# Fitting a minibinder to ThiS

A proline sits just ahead of the glycine tail of the target, the sulfur carrier protein ThiS from Chloroflexota. It ends a strand that runs past a largely nonpolar patch, where an 82-residue minibinder lays a strand and a helix of its own. All structures and outcomes here are computed predictions, not measurements.

Target: MSIIEIERCKQLILNVTINGELRQFSKEILLPELLKNLGVNERFIAIAYNGSVLRREEIGSVTLKDGDILELVRPVGGG

Starting binder: QQKKKKKKSSGYIRFRIKVEFKGKEYEFEMSVLRKDKGSREYRVALFLQFIENYLENNKEFSDEEDKEEFSALAKEALRAQQ

The two are predicted to dock like this:
């Protein structure tokens, strides 16, 4: 194992907490992309990004970074 | 048993908010970090932003007086759990 192998293991890992559950991503991800992966309808949610409540039009401009915290409110049973 | 993940952030509080309105039951879920005294007003603000979005995009709610009543009921339901 050489120094070059270290570079291969150092993929960017982003740790994002969503409603208290940790999720890991291999690269920066846009918030709308994350919501799509979660199956969330952004018409029927509210999001706080690191303690700041986002308006609907602000969702598309957020890129998630390591250590980011999302808190979501949604209807029960939403997929 | 289905333990989701064992790596949960300490201090998170889960709320299930139920509102009965005109013979229907609505249920919402919110999980937020419990930190200090300001956390209650933060949770109310976040939940009310959700209720505003929900009512604006839900065709069942076209009457402004109904929206106001529903919002008041939802706010009280959240406060009763805090």
């Amino acid at each position: 194992m050489s120094i070059i192998e270290i570079e291969r293991c150092k993929q960017l890992i982003l740790n994002v907490t969503i409603n208290g559950e940790l999720r890991q991503f291999s690269k920066e991800i846009l918030l709308p992309e994350l919501l799509k992966n979660l199956g969330v309808n952004e018409r029927f949610i509210a999001i706080a990004y690191n303690g700041s409540v986002l308006r609907r039009e602000e969702i598309g401009s957020v890129t998630l970074k390591d250590g980011d915290i999302l808190e979501l409110v949604r209807p029960v049973g939403g997929g | 048993q289905q333990k989701k993940k064992k790596k949960k952030s300490s201090g998170y509080i889960r709320f299930r908010i139920k509102v009965e309105f005109k013979g229907k039951e609505y249920e919402f879920e919110m999980s937020v970090l419990r930190k200090d005294k300001g956390s209650r007003e933060y949770r109310v603000a976040l939940f009310l932003q959700f209720i505003e979005n929900y009512l604006e995009n839900n065709k069942e709610f076209s009457d402004e007086e109904d929206k106001e009543e529903f919002s008041a009921l939802a706010k009280e339901a959240l406060r009763a759990q805090q």

Every substitution is made in the binder. Each mutant is built from, and compared with, the template, meaning the best design so far.

## 1. Lys5 to Arg

Q: Is the Lys5 to Arg mutant predicted to bind more strongly?

A: No, it appears comparable. Neither side chain makes lasting contact with the target from this loop, and the template keeps Lys.

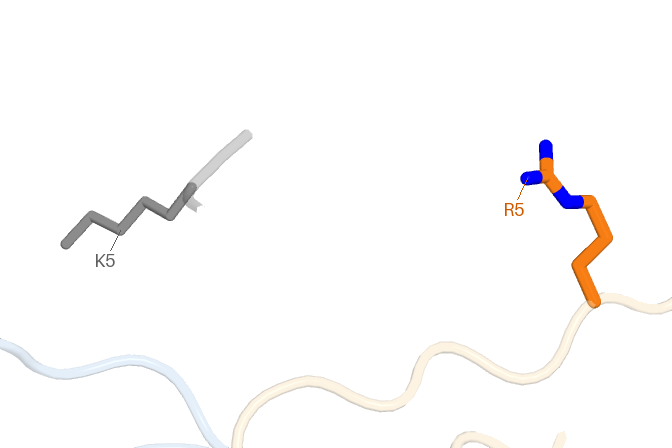
Lys5 to Arg, overlaid, with the old side chain gray and the new orange; target residues, blue elsewhere, are too distant to appear. Dashes in these pictures mark polar contacts in a single prediction; a bond that most other predictions lack is treated as absent in the text.

## 2. Glu27 to Trp

Q: How does Glu27 to Trp rate as a modification?

A: Harmful, most likely, to predicted binding. Glu27, on the binder's second strand, rests against target Val76 and shares a backbone hydrogen bond with it. Trp loses that bond and only grazes the valine, suggesting that its bulk disturbs the strand pairing. New contacts elsewhere, including a hydrogen bond from binder Asn53 to target Arg56, do not compensate. Glu stays.

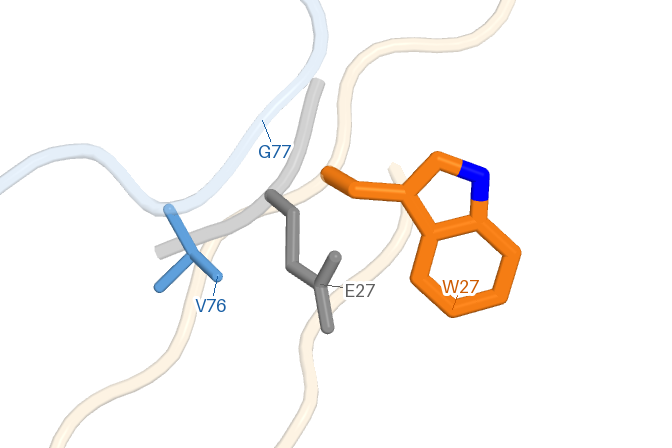
Glu27 to Trp beside target Val76 and Gly77.

## 3. Phe50 to Leu

Q: If Phe50 were changed to Leu, would binding suffer?

A: Yes, predicted binding would suffer badly. From the binder's first helix, Phe50 nestles among target Phe44, Ile45, Ala46, Val73, Arg74 and Pro75. With Leu, the binder cannot be placed reliably. A smaller nonpolar group apparently cannot replace the broad ring, so Phe stays.

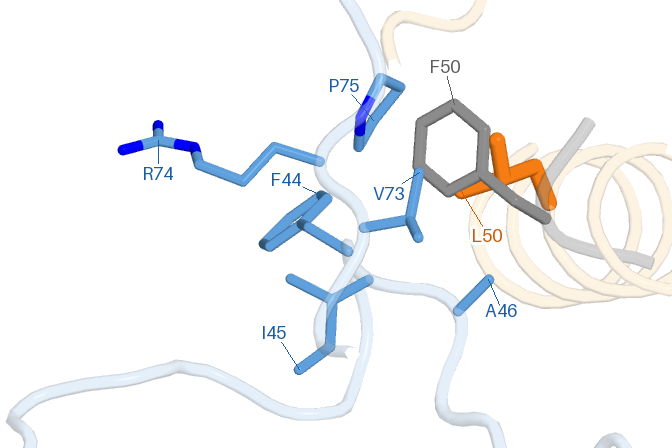
Phe50 to Leu among target Phe44, Ile45, Val73 and Pro75.

## 4. Phe50 to Ser

Q: Which direction does binding move with Phe50 to Ser?

A: Sharply downward, in the prediction. Ser touches target Val73 and hydrogen-bonds to its backbone but abandons the rest of the patch. Binder Leu33 also loses its backbone hydrogen bond to target Glu71. The new polar contact seems poor payment for a buried ring, and Ser is discarded.

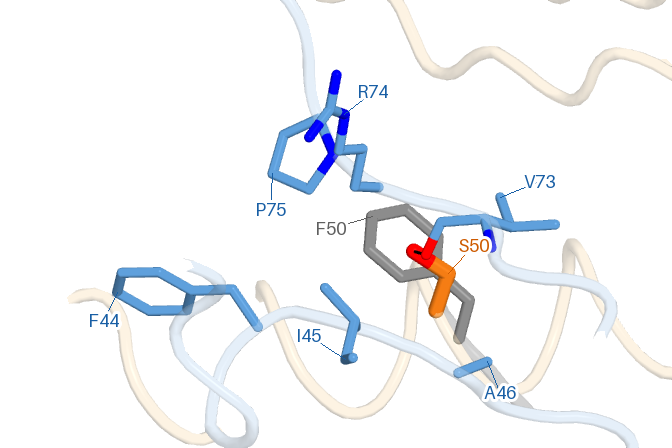
Phe50 to Ser among target Phe44, Ala46, Val73 and Pro75.

## 5. Phe50 to Arg

Q: Is the Phe50 to Arg mutant predicted to bind more strongly?

A: No, it is predicted to bind far more weakly. No dependable arrangement of the complex emerges, plausibly because a charge is costly to bury where the ring lay. The template is unchanged.

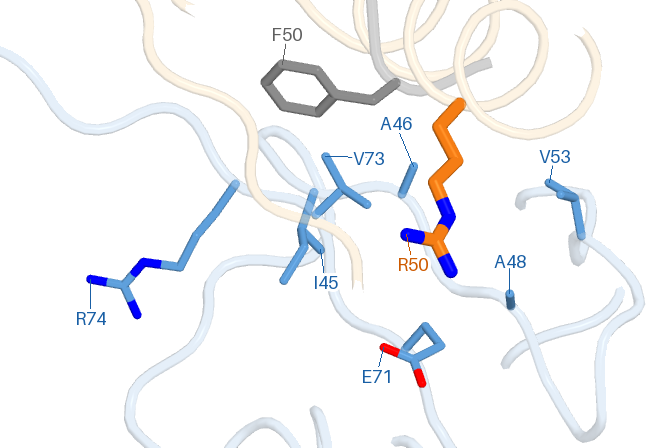
Phe50 to Arg with target Ala46, Val53, Glu71 and Val73.

## 6. Glu29 to Leu

Q: How does Glu29 to Leu rate?

A: Most likely harmful, as modelled. Glu29, on the second strand, pairs its backbone with that of target Arg74. Leu loses this hydrogen bond and leans on target Val76 instead. Attraction between Glu and Arg may help align the strands, though no salt bridge is seen. Glu is retained.

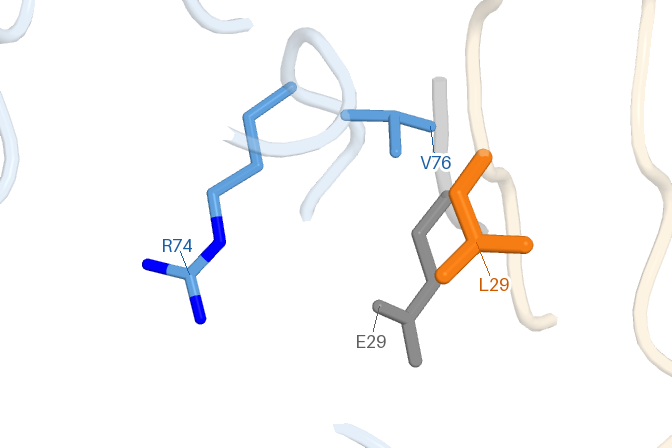
Glu29 to Leu beside target Arg74 and Val76.

## 7. Tyr42 to His

Q: If Tyr42 were changed to His, would binding suffer?

A: No, predicted binding would actually improve. Tyr42, on the first helix, lies against target Ala48, Gly51 and Glu71 and hydrogen-bonds to that glutamate. His keeps only the Gly51 contact and the hydrogen bond. Binder Tyr12 also lets go of target Glu71, and binder Phe50 of target Ala46. These losses do not explain the gain, though a smaller polar ring may sit more comfortably by the carboxylate. This mutant becomes the template.

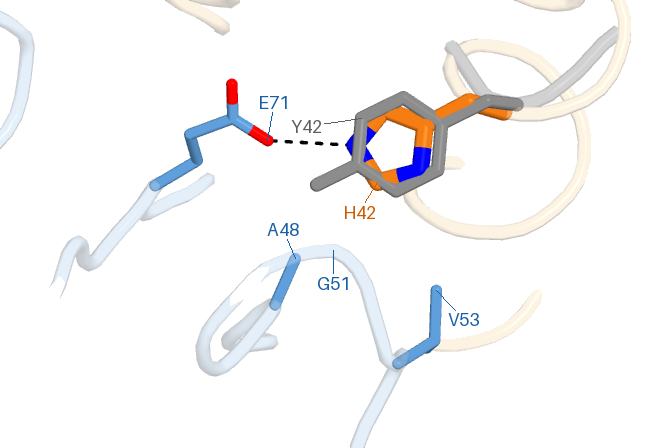
Tyr42 to His with target Ala48, Gly51, Val53 and Glu71.

## 8. Ser31 to Ile, Gln49 to Glu, Asn57 to Ser

Q: Which direction does binding move with Ser31 to Ile, Gln49 to Glu and Asn57 to Ser together?

A: Upward, by prediction. On the second strand, Ile31 meets target Asn19 as Ser did. On the first helix, Glu49 inherits the contacts with target Ala46 and Val53. Ser57, like Asn, touches target Arg43 and Phe44 and bonds to the Arg43 backbone, but adds a hydrogen bond to target Arg56. That bond could help, although no single substitution can be credited. All three enter the template.

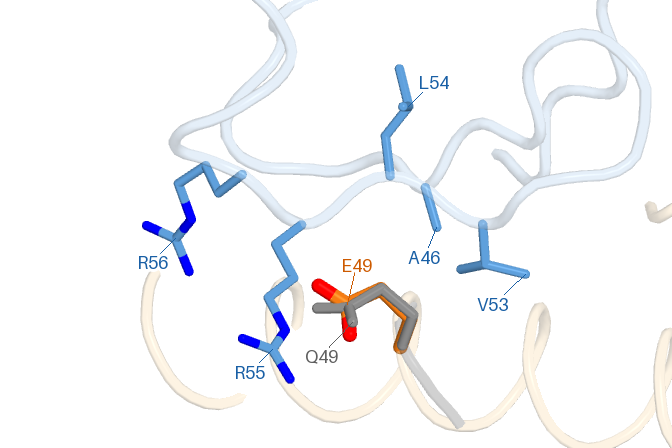
Gln49 to Glu near target Ala46, Val53, Arg55 and Arg56.

## 9. Glu27 to Val, Ile51 to Leu, Lys75 to Leu

Q: Is the mutant combining Glu27 to Val, Ile51 to Leu and Lys75 to Leu predicted to bind more strongly?

A: No, it appears comparable. Val27 preserves the backbone bond to target Val76 and also reaches target Gly79, while helix positions 51 and 75 remain off the interface. Binder Tyr12 shifts from target Asn19 to Thr17, and binder Leu33 and Phe47 pick up target Ile69 and Val73, respectively. With no net benefit, none of the substitutions is kept.

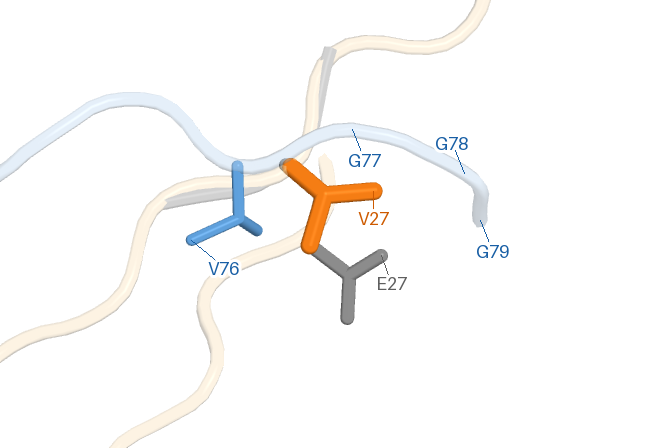
Glu27 to Val beside target Val76 through Gly79.

## 10. Glu27 to Val

Q: How does Glu27 to Val rate on its own?

A: Neutral, most likely, for predicted binding. Val suits strands and, unlike Trp, keeps both the packing and the backbone bond with target Val76. The pairing seems to matter more here than the charge. The template keeps Glu.

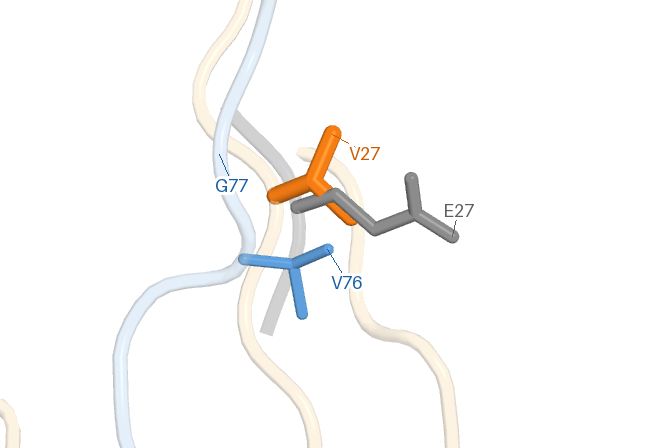
Glu27 to Val beside target Val76 and Gly77.

## 11. Phe28 to Tyr, His42 to Thr, Leu46 to Met

Q: Would binding suffer with Phe28 to Tyr, His42 to Thr and Leu46 to Met?

A: Yes, it is predicted to suffer severely. In the template, Phe28 on the second strand covers target Pro75, His42 bonds to target Glu71, and Leu46 on the first helix spans target Ala46, Ile47, Ala48, Val53 and Val73. The mutant has no trustworthy placement, so the blame cannot be divided. It is dropped.

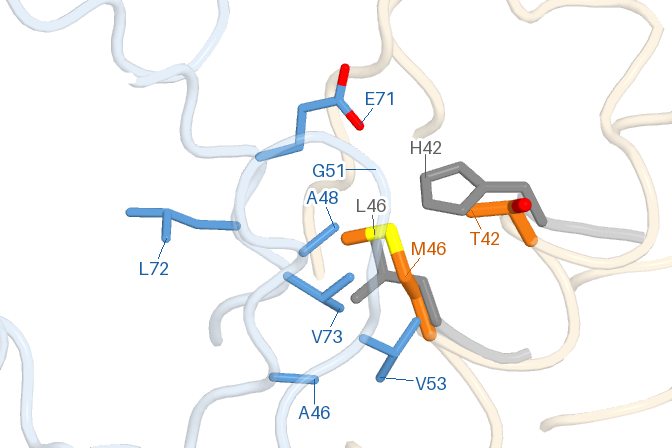
Leu46 to Met and His42 to Thr near target Ala48, Val53, Glu71 and Val73.

## 12. Lys75 to Leu

Q: Which direction does binding move with Lys75 to Leu alone?

A: Nowhere; the prediction stays flat. Neither residue engages the target from the second helix, and Lys remains.

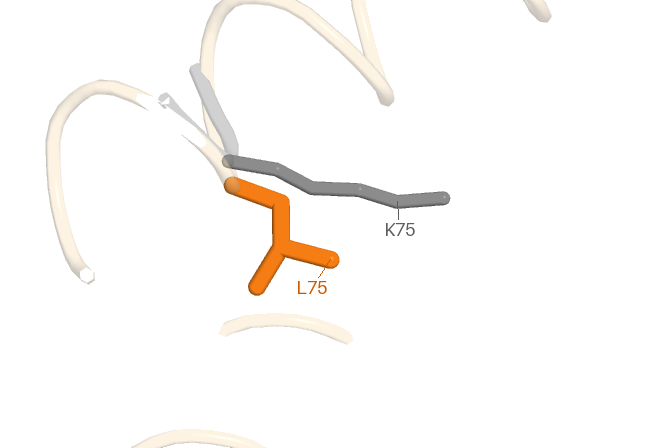
Lys75 to Leu, with no target residue near enough to draw.

## 13. Glu52 to Lys

Q: Is the Glu52 to Lys mutant predicted to bind more strongly?

A: No, it looks much the same. Although on the first helix, position 52 holds no persistent target contact with either charge, which probably explains the indifference. Glu stays.

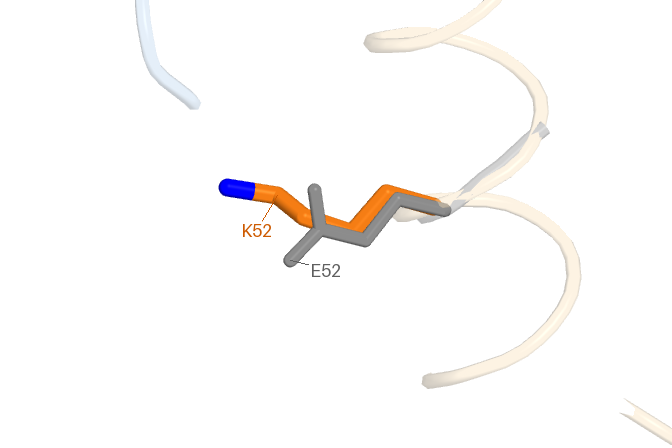
Glu52 to Lys, with no target residue in range.

## 14. Arg16 to His

Q: How does Arg16 to His rate?

A: Most likely neutral, as computed. Arg16, on the first strand, touches target Val76 in the starting design but has no stable contact in the current template. His makes none either and is not adopted.

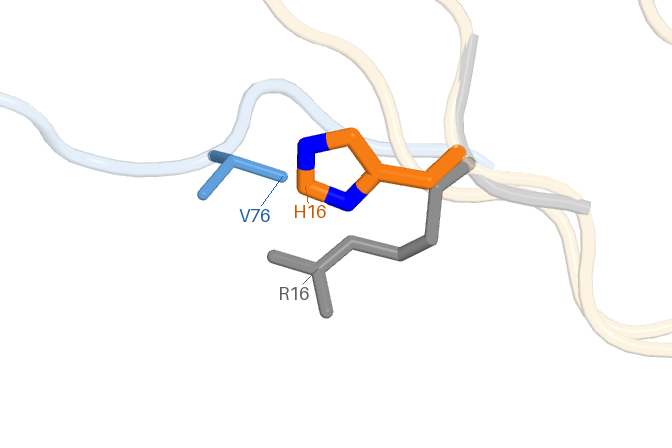
Arg16 to His with target Val76.

## 15. Phe28 to Ile

Q: If Phe28 were changed to Ile, would binding suffer?

A: Yes, predicted binding would fall steeply. Phe28 lies against target Pro75, and with Ile the binder's position becomes uncertain. Aromatic faces stack well on proline rings, an arrangement that branched Ile presumably cannot copy. Phe stays.

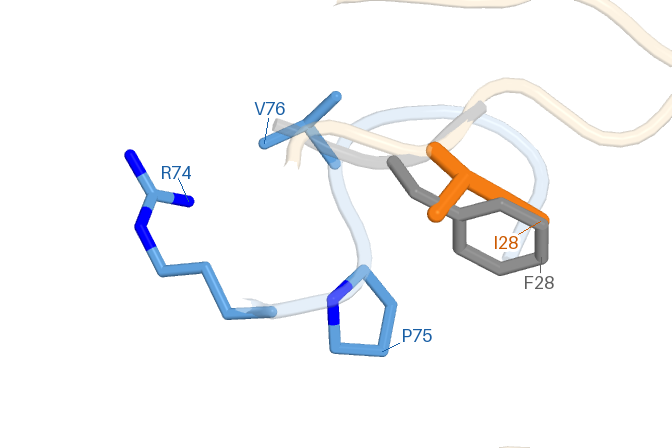
Phe28 to Ile, overlaid on the template's pose, near target Arg74, Pro75 and Val76.

## 16. Glu25 to Lys

Q: Which direction does binding move with Glu25 to Lys?

A: Nowhere; modelled binding stays level. This part of the second strand has no steady hold on the target with either residue, and Glu is kept.

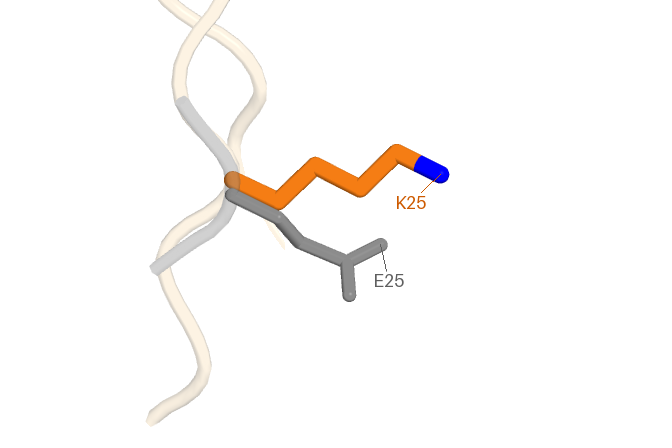
Glu25 to Lys, with no target residue close enough to show.

## 17. Glu49 to Gln

Q: Is the Glu49 to Gln mutant predicted to bind more strongly?

A: No, it appears comparable, and Glu stays. Both side chains rest on target Ala46 and Val53, so shape seems to count more than charge. This reversal suggests that the gain in mutant 8 comes from Ile31, Ser57 or both.

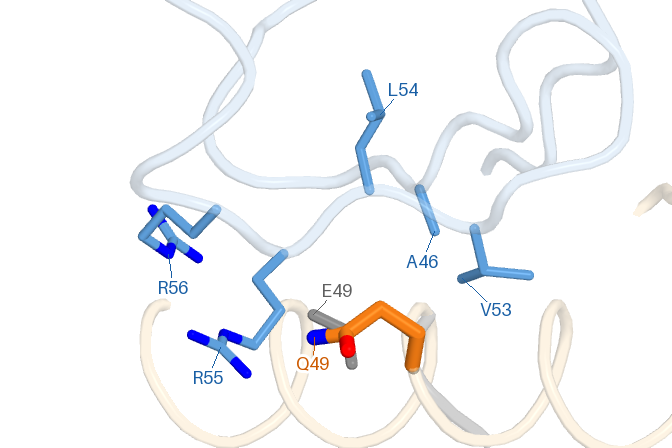
Glu49 to Gln near target Ala46, Val53, Arg55 and Arg56.

## 18. Lys24 to Glu, Phe28 to Leu, Phe50 to Leu

Q: How do Lys24 to Glu, Phe28 to Leu and Phe50 to Leu rate together?

A: Very harmful, most likely, to predicted binding. Lys24, on the second strand, merely brushes target Gly78, whereas both phenylalanines press on target Pro75. The mutant yields no reliable complex and is discarded. Phe50 to Leu is severe by itself, so it could account for the loss without the others.

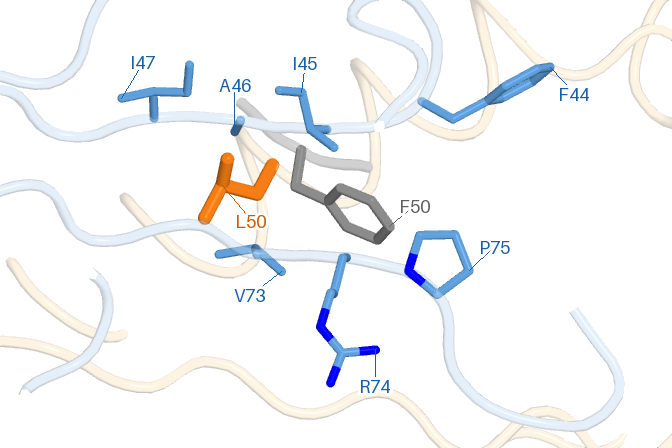
Phe50 to Leu, overlaid on the template's pose, among target Phe44, Ile45, Val73 and Pro75.

## What ThiS asks of a binder

The best design is mutant 8, carrying Ser31 to Ile, Tyr42 to His, Gln49 to Glu and Asn57 to Ser. Its interface is confidently modelled, and it is predicted to bind far better than the start.

Final binder: QQKKKKKKSSGYIRFRIKVEFKGKEYEFEMIVLRKDKGSREHRVALFLEFIENYLESNKEFSDEEDKEEFSALAKEALRAQQ

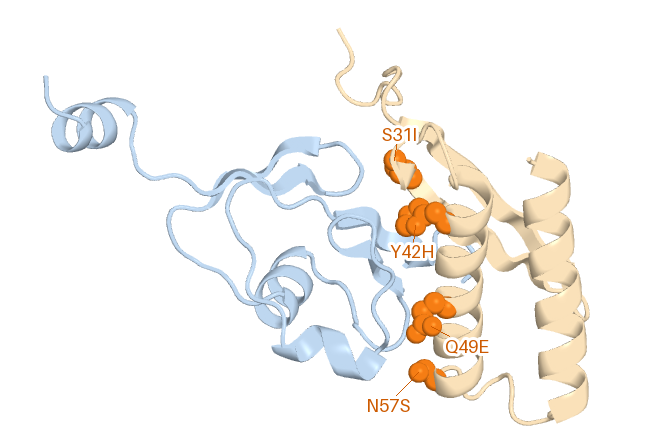
The final complex, with the target pale blue, the binder pale orange and side chains changed from the start as orange spheres.

The predictions favor aromatic rings around target Pro75: binder Phe28 against the proline, and binder Phe50 in the patch it forms with target Phe44 and Val73. Binder Leu46 and Tyr54 extend this packing, though neither is tested alone. Alongside, binder positions 27 and 29 pair their backbones with target Val76 and Arg74, with Glu or Val suiting 27 and Glu preferred over Leu at 29.

At the rim, the predictions favor His over Tyr at binder position 42, facing target Glu71, and the combination containing Ile31 and Ser57. In the final model, target Arg56 takes a hydrogen bond from binder Ser57 and a salt bridge from binder Glu56. Binder position 49 accepts Glu or Gln, and substitutions away from the interface make little difference. The changes to avoid, by these predictions, are those that break the strand pairing, such as Trp at 27, and above all those that remove the aromatic ring at 28 or 50.